# Antibody design review: an XRE family transcriptional regulator

A tyrosine ends the target sequence, and several residues of the starting antibody Fv gather around it. Nearby lie a hydrophobic helical patch and a loop rich in lysine and arginine. The target is an XRE family transcriptional regulator from Enterobacterales, or possibly one domain of it.

Target: MEPFNFKQFWLGMSKDERDAFAEEAGTTAHYIMTHTQRKTRMPKKRFIDQLFKACKKRKPNLTKQELVLFFY

Starting Fv: VH: QVQLVESGGGVVQPGRSLRLSCAASGFTFSDYVMHWVRQAPGKGLEWVAVIINDLNFKYYADSVKGRFTISRDNSKNTLYLQMNSLRAEDTAVYYCARGYSGPDYYDKYFDIWGQGTMVTVSS VL: DIQMTQSPSTLSASVGDRVTITCRASQSIDDDLAWYQQKPGKAPKLLIYKASSLQSGVPLRFSGSGSGTEFTLTISSLQPDDFATYYCQQYYKGITFGQGTKVEIK

A model of the two together, with the target as the first chain:
């Protein structure tokens, strides 16, 4: 199983798309740009679930395991 | 006192199964990511498996994928490793290890280790 | 996978010596590196996390440094209790250990 490349997915969006994504994930574009896409730490359940919900709207075939693997 | 104690090791023939247990005490077991790490006699450390319960996530080294299953029972403060289709190269001391748990994140270094249980797979 | 290479594999030293062990990663791991000490017949013991942070209860003669691809563990004045095997471990992506460095009495 290949991990989902969240960094490439995030950086490939426009500013407006990133702002909308971050709002849907319950956070800010600043937080994702500075922390999440850099995968500096493995997030706990609450943030992973919020992030996955927003990712799945744009990538309907994504599984949560593929997203968690990006941070592992 | 924080402690991890492994059990269930022994001598078995190739192709057989063993189930290892790791009893945890002195900390809130359900808050922590748990791992298995093994060490063949005279060799270095090899990571084997992880279970991250709150993410419904299990992951395995390629050398054991499809043969080993990690699980846990938080009500018993116990981590398990079911080892099927054992091979000579699985011969090792098996350690359970506690991953670091921060306020909002996990890190994958091990602050607590058990003393290990020996598994010997030989004809 | 990220490969971790330790050097030297074996090091002979006397009590009081300054000992330096090197760990090199096959790609950048930022500072996601830990060091462990292991004595014969015993479990590994965490010494250093995040490349340079000393674990509680570890003597101050132990220190870690580095980032990116090259890391060192230093024992400023070797003590009898320090004859052991030392492992580095990356945790940037997955988990891999170095092959170990055995520190022996000269």
């Amino acid at each position: 199983m290949e991990p989902f490349n969240f960094k490439q997915f995030w950086l490939g969006m426009s500013k407006d798309e990133r702002d909308a994504f971050a709002e849907e994930a319950g956070t800010t574009a600043h937080y994702i740009m500075t922390h999440t896409q850099r995968k500096t730490r493995m997030p706990k359940k609450r943030f992973i679930d919020q992030l996955f919900k927003a990712c799945k709207k744009r990538k309907p075939n994504l599984t949560k395991q593929e997203l968690v693997l990006f941070f592992y | 006192q924080v402690q991890l104690v492994e059990s269930g090791g022994g001598v078995v023939q190739p192709g057989r199964s063993l189930r290892l247990s790791c009893a945890a005490s002195g900390f809130t077991f359900s808050d922590y990511v748990m791992h298995w790490v093994r060490q063949a006699p005279g060799k270095g450390l090899e990571w084997v498996a992880v279970i991250i319960n709150d993410l419904n996530f299990k992951y395995y080294a390629d050398s054991v994928k499809g043969r080993f299953t990690i699980s846990r029972d938080n009500s018993k403060n116990t981590l398990y490793l079911q080892m099927n289709s054992l091979r000579a190269e699985d011969t090792a001391v098996y350690y359970c290890a506690r991953g670091y748990s921060g306020p909002d994140y996990y890190d994958k270094y091990f602050d607590i280790w058990g003393q290990g249980t020996m598994v010997t797979v030989s004809s | 996978d990220i490969q971790m290479t330790q050097s030297p594999s074996t090091l002979s030293a006397s009590v009081g010596d300054r000992v330096t062990i090197t760990c090199r990663a096959s790609q950048s791991i930022d500072d996601d590196l830990a060091w462990y000490q292991q004595k014969p017949g015993k479990a590994p013991k965490l010494l250093i996390y995040k490349a340079s942070s000393l674990q509680s209860g570890v003597p101050l003669r132990f220190s870690g440094s580095g980032s990116g691809t090259e890391f060192t563990l230093t024992i400023s004045s070797l003590q009898p209790d320090d004859f052991a095997t030392y492992y580095c471990q990356q945790y940037y992506k997955g988990i891999t250990f170095g092959q170990g460095t055995k520190v022996e009495i000269k």

All structures and binding outcomes here are computed, and none has been tested by experiment. Numbering is sequential along each chain, with no antibody scheme applied. H: and L: mark the binder's heavy and light chains, and unprefixed residues are the target's. The parent is the best design so far.

## 1. H:Y59I/H:K108V/L:K50Y

Consider H:Y59I/H:K108V/L:K50Y, which is predicted to worsen binding greatly. In the parent, H:Y59 rests against L69 and Y72, H:K108 contacts Y72 and hydrogen-bonds to its backbone, and L:K50 grazes T40. Valine cannot supply that bond, but the variant has no reliably modeled complex, so the cause is uncertain.

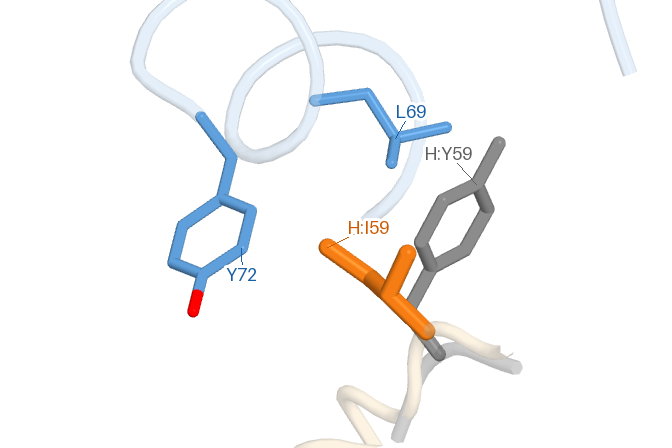
H:Y59I near L69 and Y72, with the old side chain gray, the new one orange and target residues blue. Throughout, dashed lines are the polar contacts of just the one model drawn; only those that persist from model to model count as bonds in the text.

## 2. H:L55M/H:Y59F/H:Y106Q

H:L55M/H:Y59F/H:Y106Q is likely detrimental to predicted binding, relative to the parent. H:L55 in CDR-H2 nestles against K45, I48 and V68, whereas methionine finds no lasting contact. Nearby, H:D54 loses its bond to K45, and H:F57 leaves L69 and Y72. H:F59 and H:Q106 keep the old contacts, and the glutamine adds a bond to the P43 backbone, so a loosened CDR-H2 is a plausible cause.

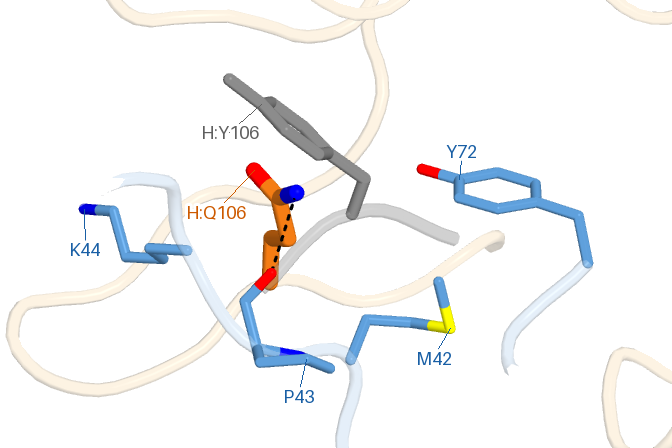
H:Y106Q with M42, P43, K44 and Y72.

## 3. H:F57W/H:Y59R/H:Y106N

In the model, H:F57W/H:Y59R/H:Y106N renders the binder far less sticky toward the target. The parent's H:F57 and H:Y59 together cover V68, L69 and Y72, while H:Y106 lies along M42 and K44. Enlarging one ring and replacing two with polar groups may spoil this fit, though the variant cannot be placed with confidence.

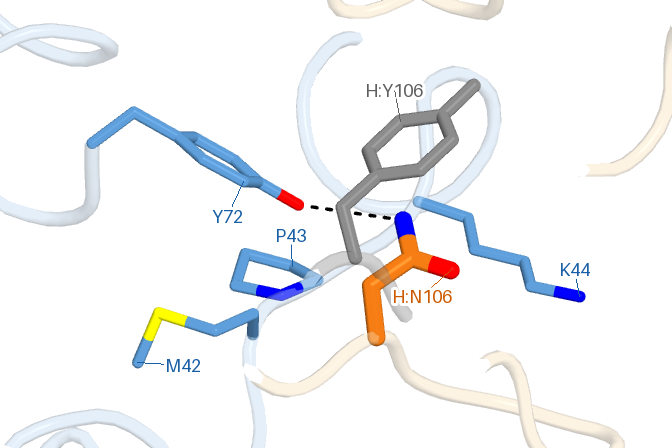
H:Y106N with M42, P43, K44 and Y72.

## 4. H:I52Q/L:D30Y/L:Y92H

With H:I52Q/L:D30Y/L:Y92H in place, the binder is predicted to outbind the parent. All three positions previously had little or no target contact. Now H:Q52 hydrogen-bonds to Y72, L:Y30 in CDR-L1 bonds to K7 and lies against R38 and T40, and L:H92 in CDR-L3 meets K39 through packing and a backbone bond.

Together these gains seem to outweigh the lost bonds from H:D104 to K44 and from H:K108 to Y72. This design becomes the parent.

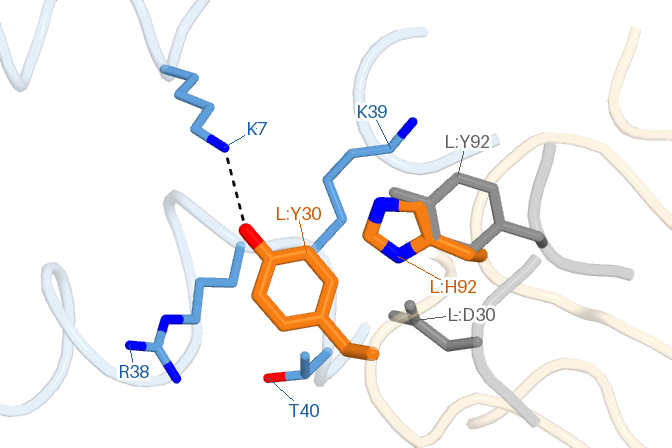
L:Y92H and L:D30Y with K7, R38, K39 and T40.

## 5. H:S101D/L:D32R/L:G94T

For the binder carrying H:S101D/L:D32R/L:G94T, predicted association is strongly disfavored relative to the parent. There, H:S101 bonds to K44, L:D32 skims K39 and T40, and L:G94 pairs backbones with Y72. Arginine may be repelled by the basic loop, and threonine may crowd the glycine's site, but no dependable complex is available to check either idea.

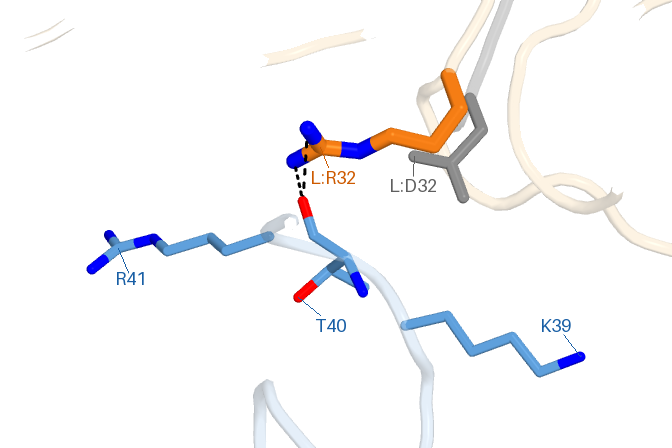
L:D32R with K39, T40 and R41.

## 6. H:L55Y

Consider H:L55Y, which leaves predicted binding about the same. Tyrosine covers K45, I48 and V68 just as leucine does. The patch apparently accepts a larger ring without rewarding it, and leucine stays.

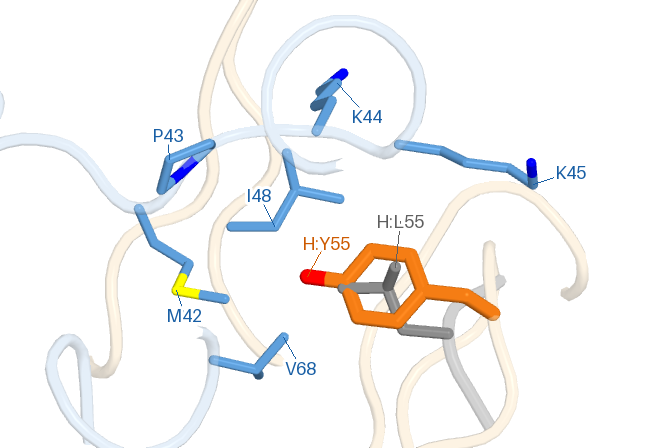
H:L55Y with M42, P43, K44, K45, I48 and V68.

## 7. H:Y59G/H:G102Q/H:Y106V

H:Y59G/H:G102Q/H:Y106V is expected to be highly detrimental to binding, relative to the parent. The edits remove the rings that meet L69, M42 and K44, and add bulk where the H:G102 backbone bonds to K44. Lost packing is a reasonable guess, although the variant's position on the target is unresolved.

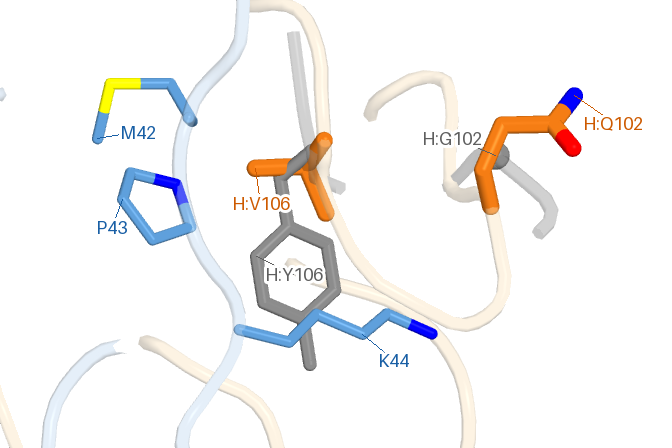
H:Y106V and H:G102Q with M42, P43 and K44.

## 8. L:D32T

As modeled, L:D32T makes the binder stickier toward the target. Aspartate only brushes K39 and T40, while threonine settles against T40, plausibly using its methyl group. The gain comes even though L:K50 loses a bond to the T40 backbone and sits near the like-charged R41. The edit is carried forward.

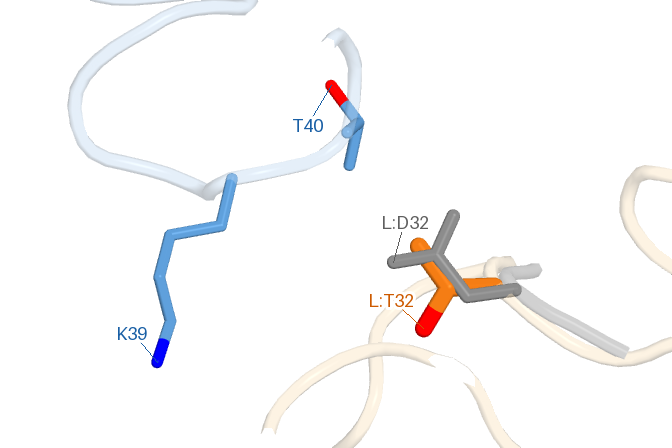
L:D32T with K39 and T40.

## 9. H:Y59K/H:K108R/L:T32S

With H:Y59K/H:K108R/L:T32S in place, the binder is predicted to underperform the parent. H:K59 keeps L69 and adds contact with Y72. H:R108 retains the parent's bond to the F71 backbone but leans on M42 instead of Y72, and H:Y106 loses its M42 packing. Serine gives up the T40 packing, consistent with a role for threonine's methyl, though its share of the decline is unknown.

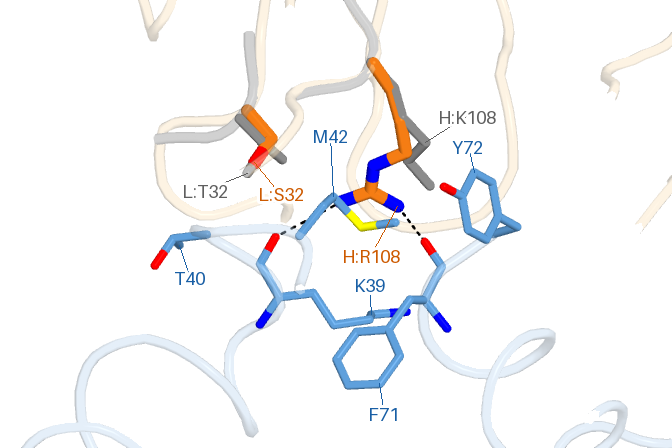
H:K108R and L:T32S with K39, T40, M42, F71 and Y72.

## 10. L:D31L

For the binder carrying L:D31L, computed association is disfavored relative to the parent. Aspartate hardly reaches T40, and leucine makes no stable contact, so direct contacts do not explain the result. A negative charge near the basic loop may help at a distance.

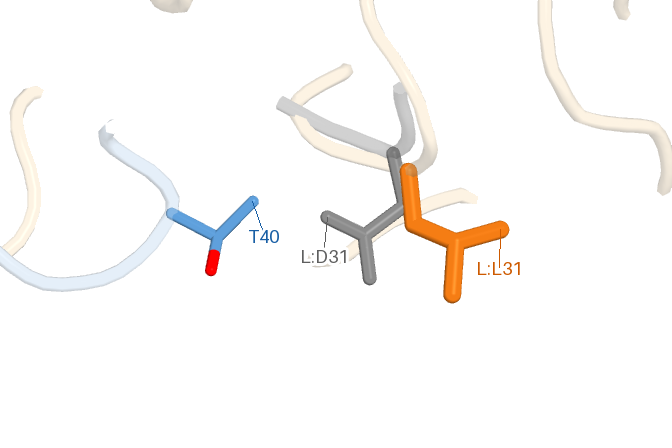
L:D31L with T40.

## 11. H:K108S

Consider H:K108S, which sharply worsens predicted binding. This CDR-H3 lysine runs along Y72 and hydrogen-bonds to the F71 backbone. Serine holds neither contact, presumably because it is too short, and H:N56 also loses a bond to Q65. As a lone edit, it shows that this position matters in its own right.

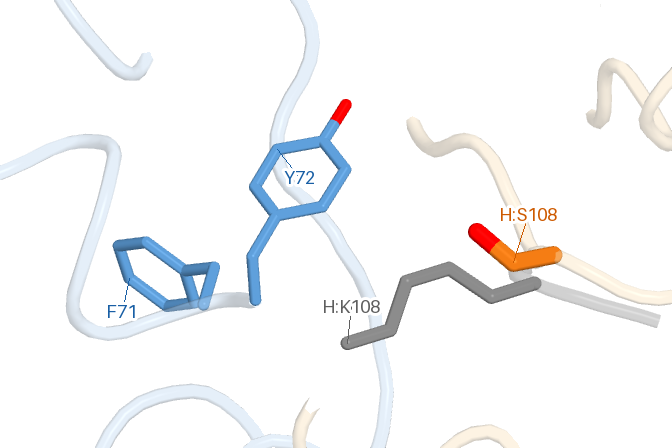
H:K108S with F71 and Y72.

## 12. H:H35W/H:G102A/H:D107T

H:H35W/H:G102A/H:D107T is expected to benefit binding, relative to the parent. Tryptophan in CDR-H1 reaches Y72, where histidine had no persistent contact. H:A102 keeps the backbone bond to K44, H:P103 adds another, and H:T107 remains peripheral. Some packing shifts, with H:K108 gaining M42 as H:Y106 loses it, and L:Y30 leaving T40.

Fuller enclosure of Y72 may explain the gain, but no edit is tested alone. All three pass into the new parent.

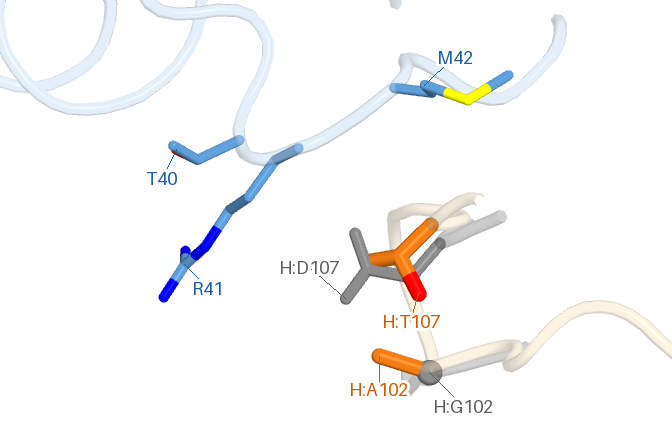
H:D107T and H:G102A with T40, R41 and M42.

## 13. H:F57E/H:Y105F/L:G94S

In the prediction, H:F57E/H:Y105F/L:G94S leaves the binder less sticky toward the target. H:F105 still rests on R41, and L:S94 preserves the backbone bond to Y72. However, H:F57 spans Q65, V68, L69 and Y72, while glutamate merely grazes the first two. A charged group probably suits this largely nonpolar surface poorly.

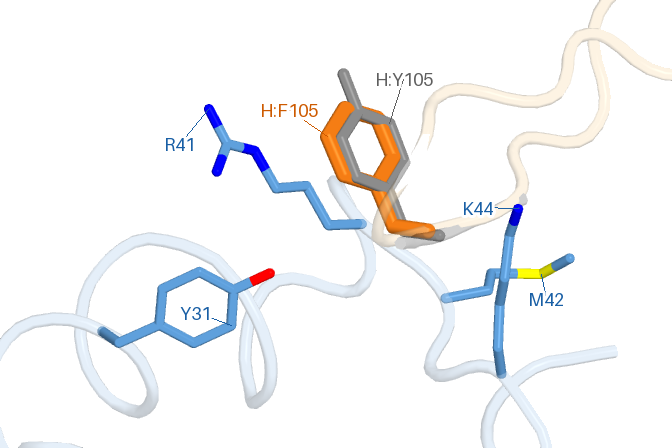
H:Y105F with Y31, R41, M42 and K44.

## 14. H:L55V/H:K108L/L:Y30D

With H:L55V/H:K108L/L:Y30D in place, the binder is predicted to fall far short of the parent. No trustworthy complex emerges, so any explanation rests on the parent's contacts. Leucine cannot reproduce the lysine's bonds to the F71 and Y72 backbones, valine may be too short to cover K45, I48 and V68, and aspartate displaces the tyrosine that engages K7 and R38.

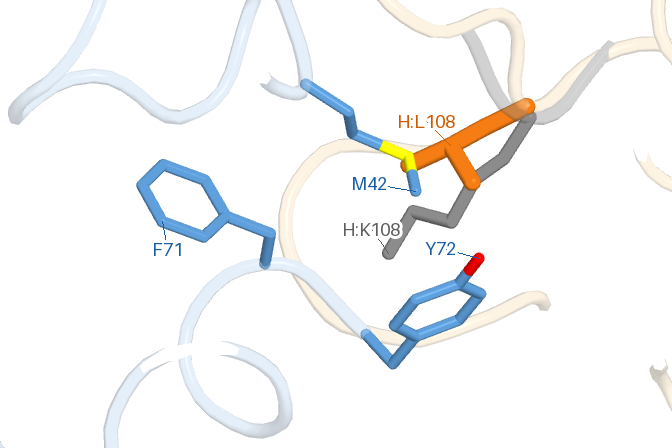
H:K108L laid onto the parent's pose, with M42, F71 and Y72.

## 15. H:F57Y/H:Y106S/L:K93Y

For the binder carrying H:F57Y/H:Y106S/L:K93Y, modeled association is heavily disfavored relative to the parent. H:Y57 picks up K64 but abandons L69 and Y72. H:S106 keeps the backbone bond to M42 yet no longer covers K44, and H:D54, H:L55 and H:K108 also shed contacts. Closer packing of L:Y93 on K39 and wider contact by H:Y59 apparently do not compensate.

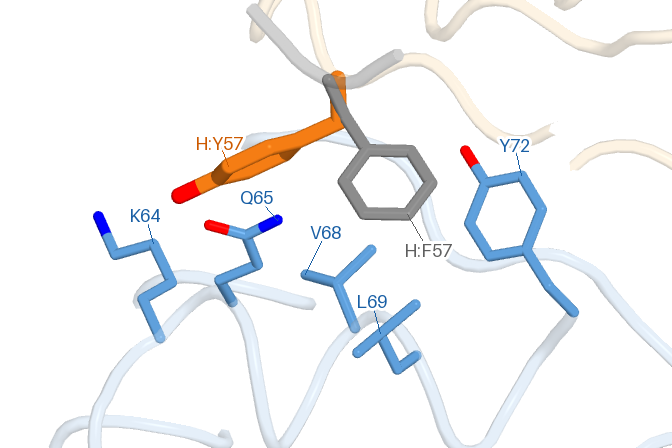
H:F57Y with K64, Q65, V68, L69 and Y72.

## The resulting design and the target's preferences

Design 12 is the best overall and is predicted to bind far better than the start. It carries H:H35W/H:I52Q/H:G102A/H:D107T and L:D30Y/L:D32T/L:Y92H.

Final Fv: VH: QVQLVESGGGVVQPGRSLRLSCAASGFTFSDYVMWWVRQAPGKGLEWVAVIQNDLNFKYYADSVKGRFTISRDNSKNTLYLQMNSLRAEDTAVYYCARGYSAPDYYTKYFDIWGQGTMVTVSS VL: DIQMTQSPSTLSASVGDRVTITCRASQSIYDTLAWYQQKPGKAPKLLIYKASSLQSGVPLRFSGSGSGTEFTLTISSLQPDDFATYYCQQYHKGITFGQGTKVEIK

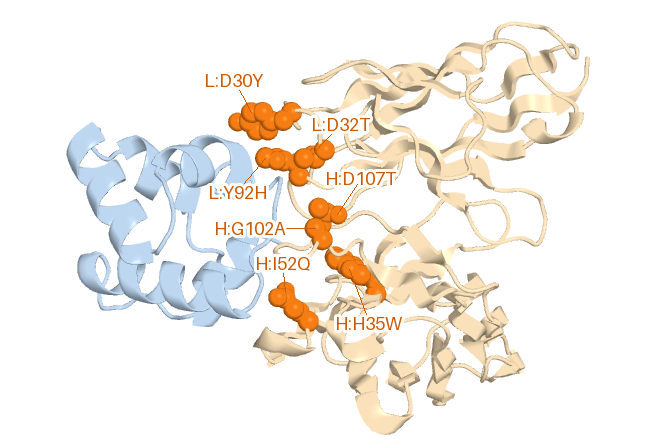
The final complex, with the target pale blue, the binder pale orange and side chains that differ from the start as orange spheres.

The predictions favor enclosing Y72 with nonpolar surface from H:W35, H:V50 and H:F57, and with hydrogen bonds from H:Q52 and the L:G94 backbone. The clearest preference is for H:K108, whose long chain and amine reach the F71 and Y72 backbones. The helical patch suits leucine or tyrosine at H:55, alongside the rings of H:F57 and H:Y59.

Along the basic loop, the models favor packing and hydrogen bonds: H:Y105 on R41, H:Y106 on K44, bonds to K44 from H:101 through H:103, and L:Y30, L:H92 and L:T32 against R38, K39 and T40. Acidic residues are not uniformly helpful, since aspartate is preferred to leucine at L:31 but trails threonine at L:32.

The predictions argue against shortening H:K108 or making L:31 hydrophobic. They also discourage replacing H:F57, H:Y59 or H:Y106, although that evidence comes only from combined edits.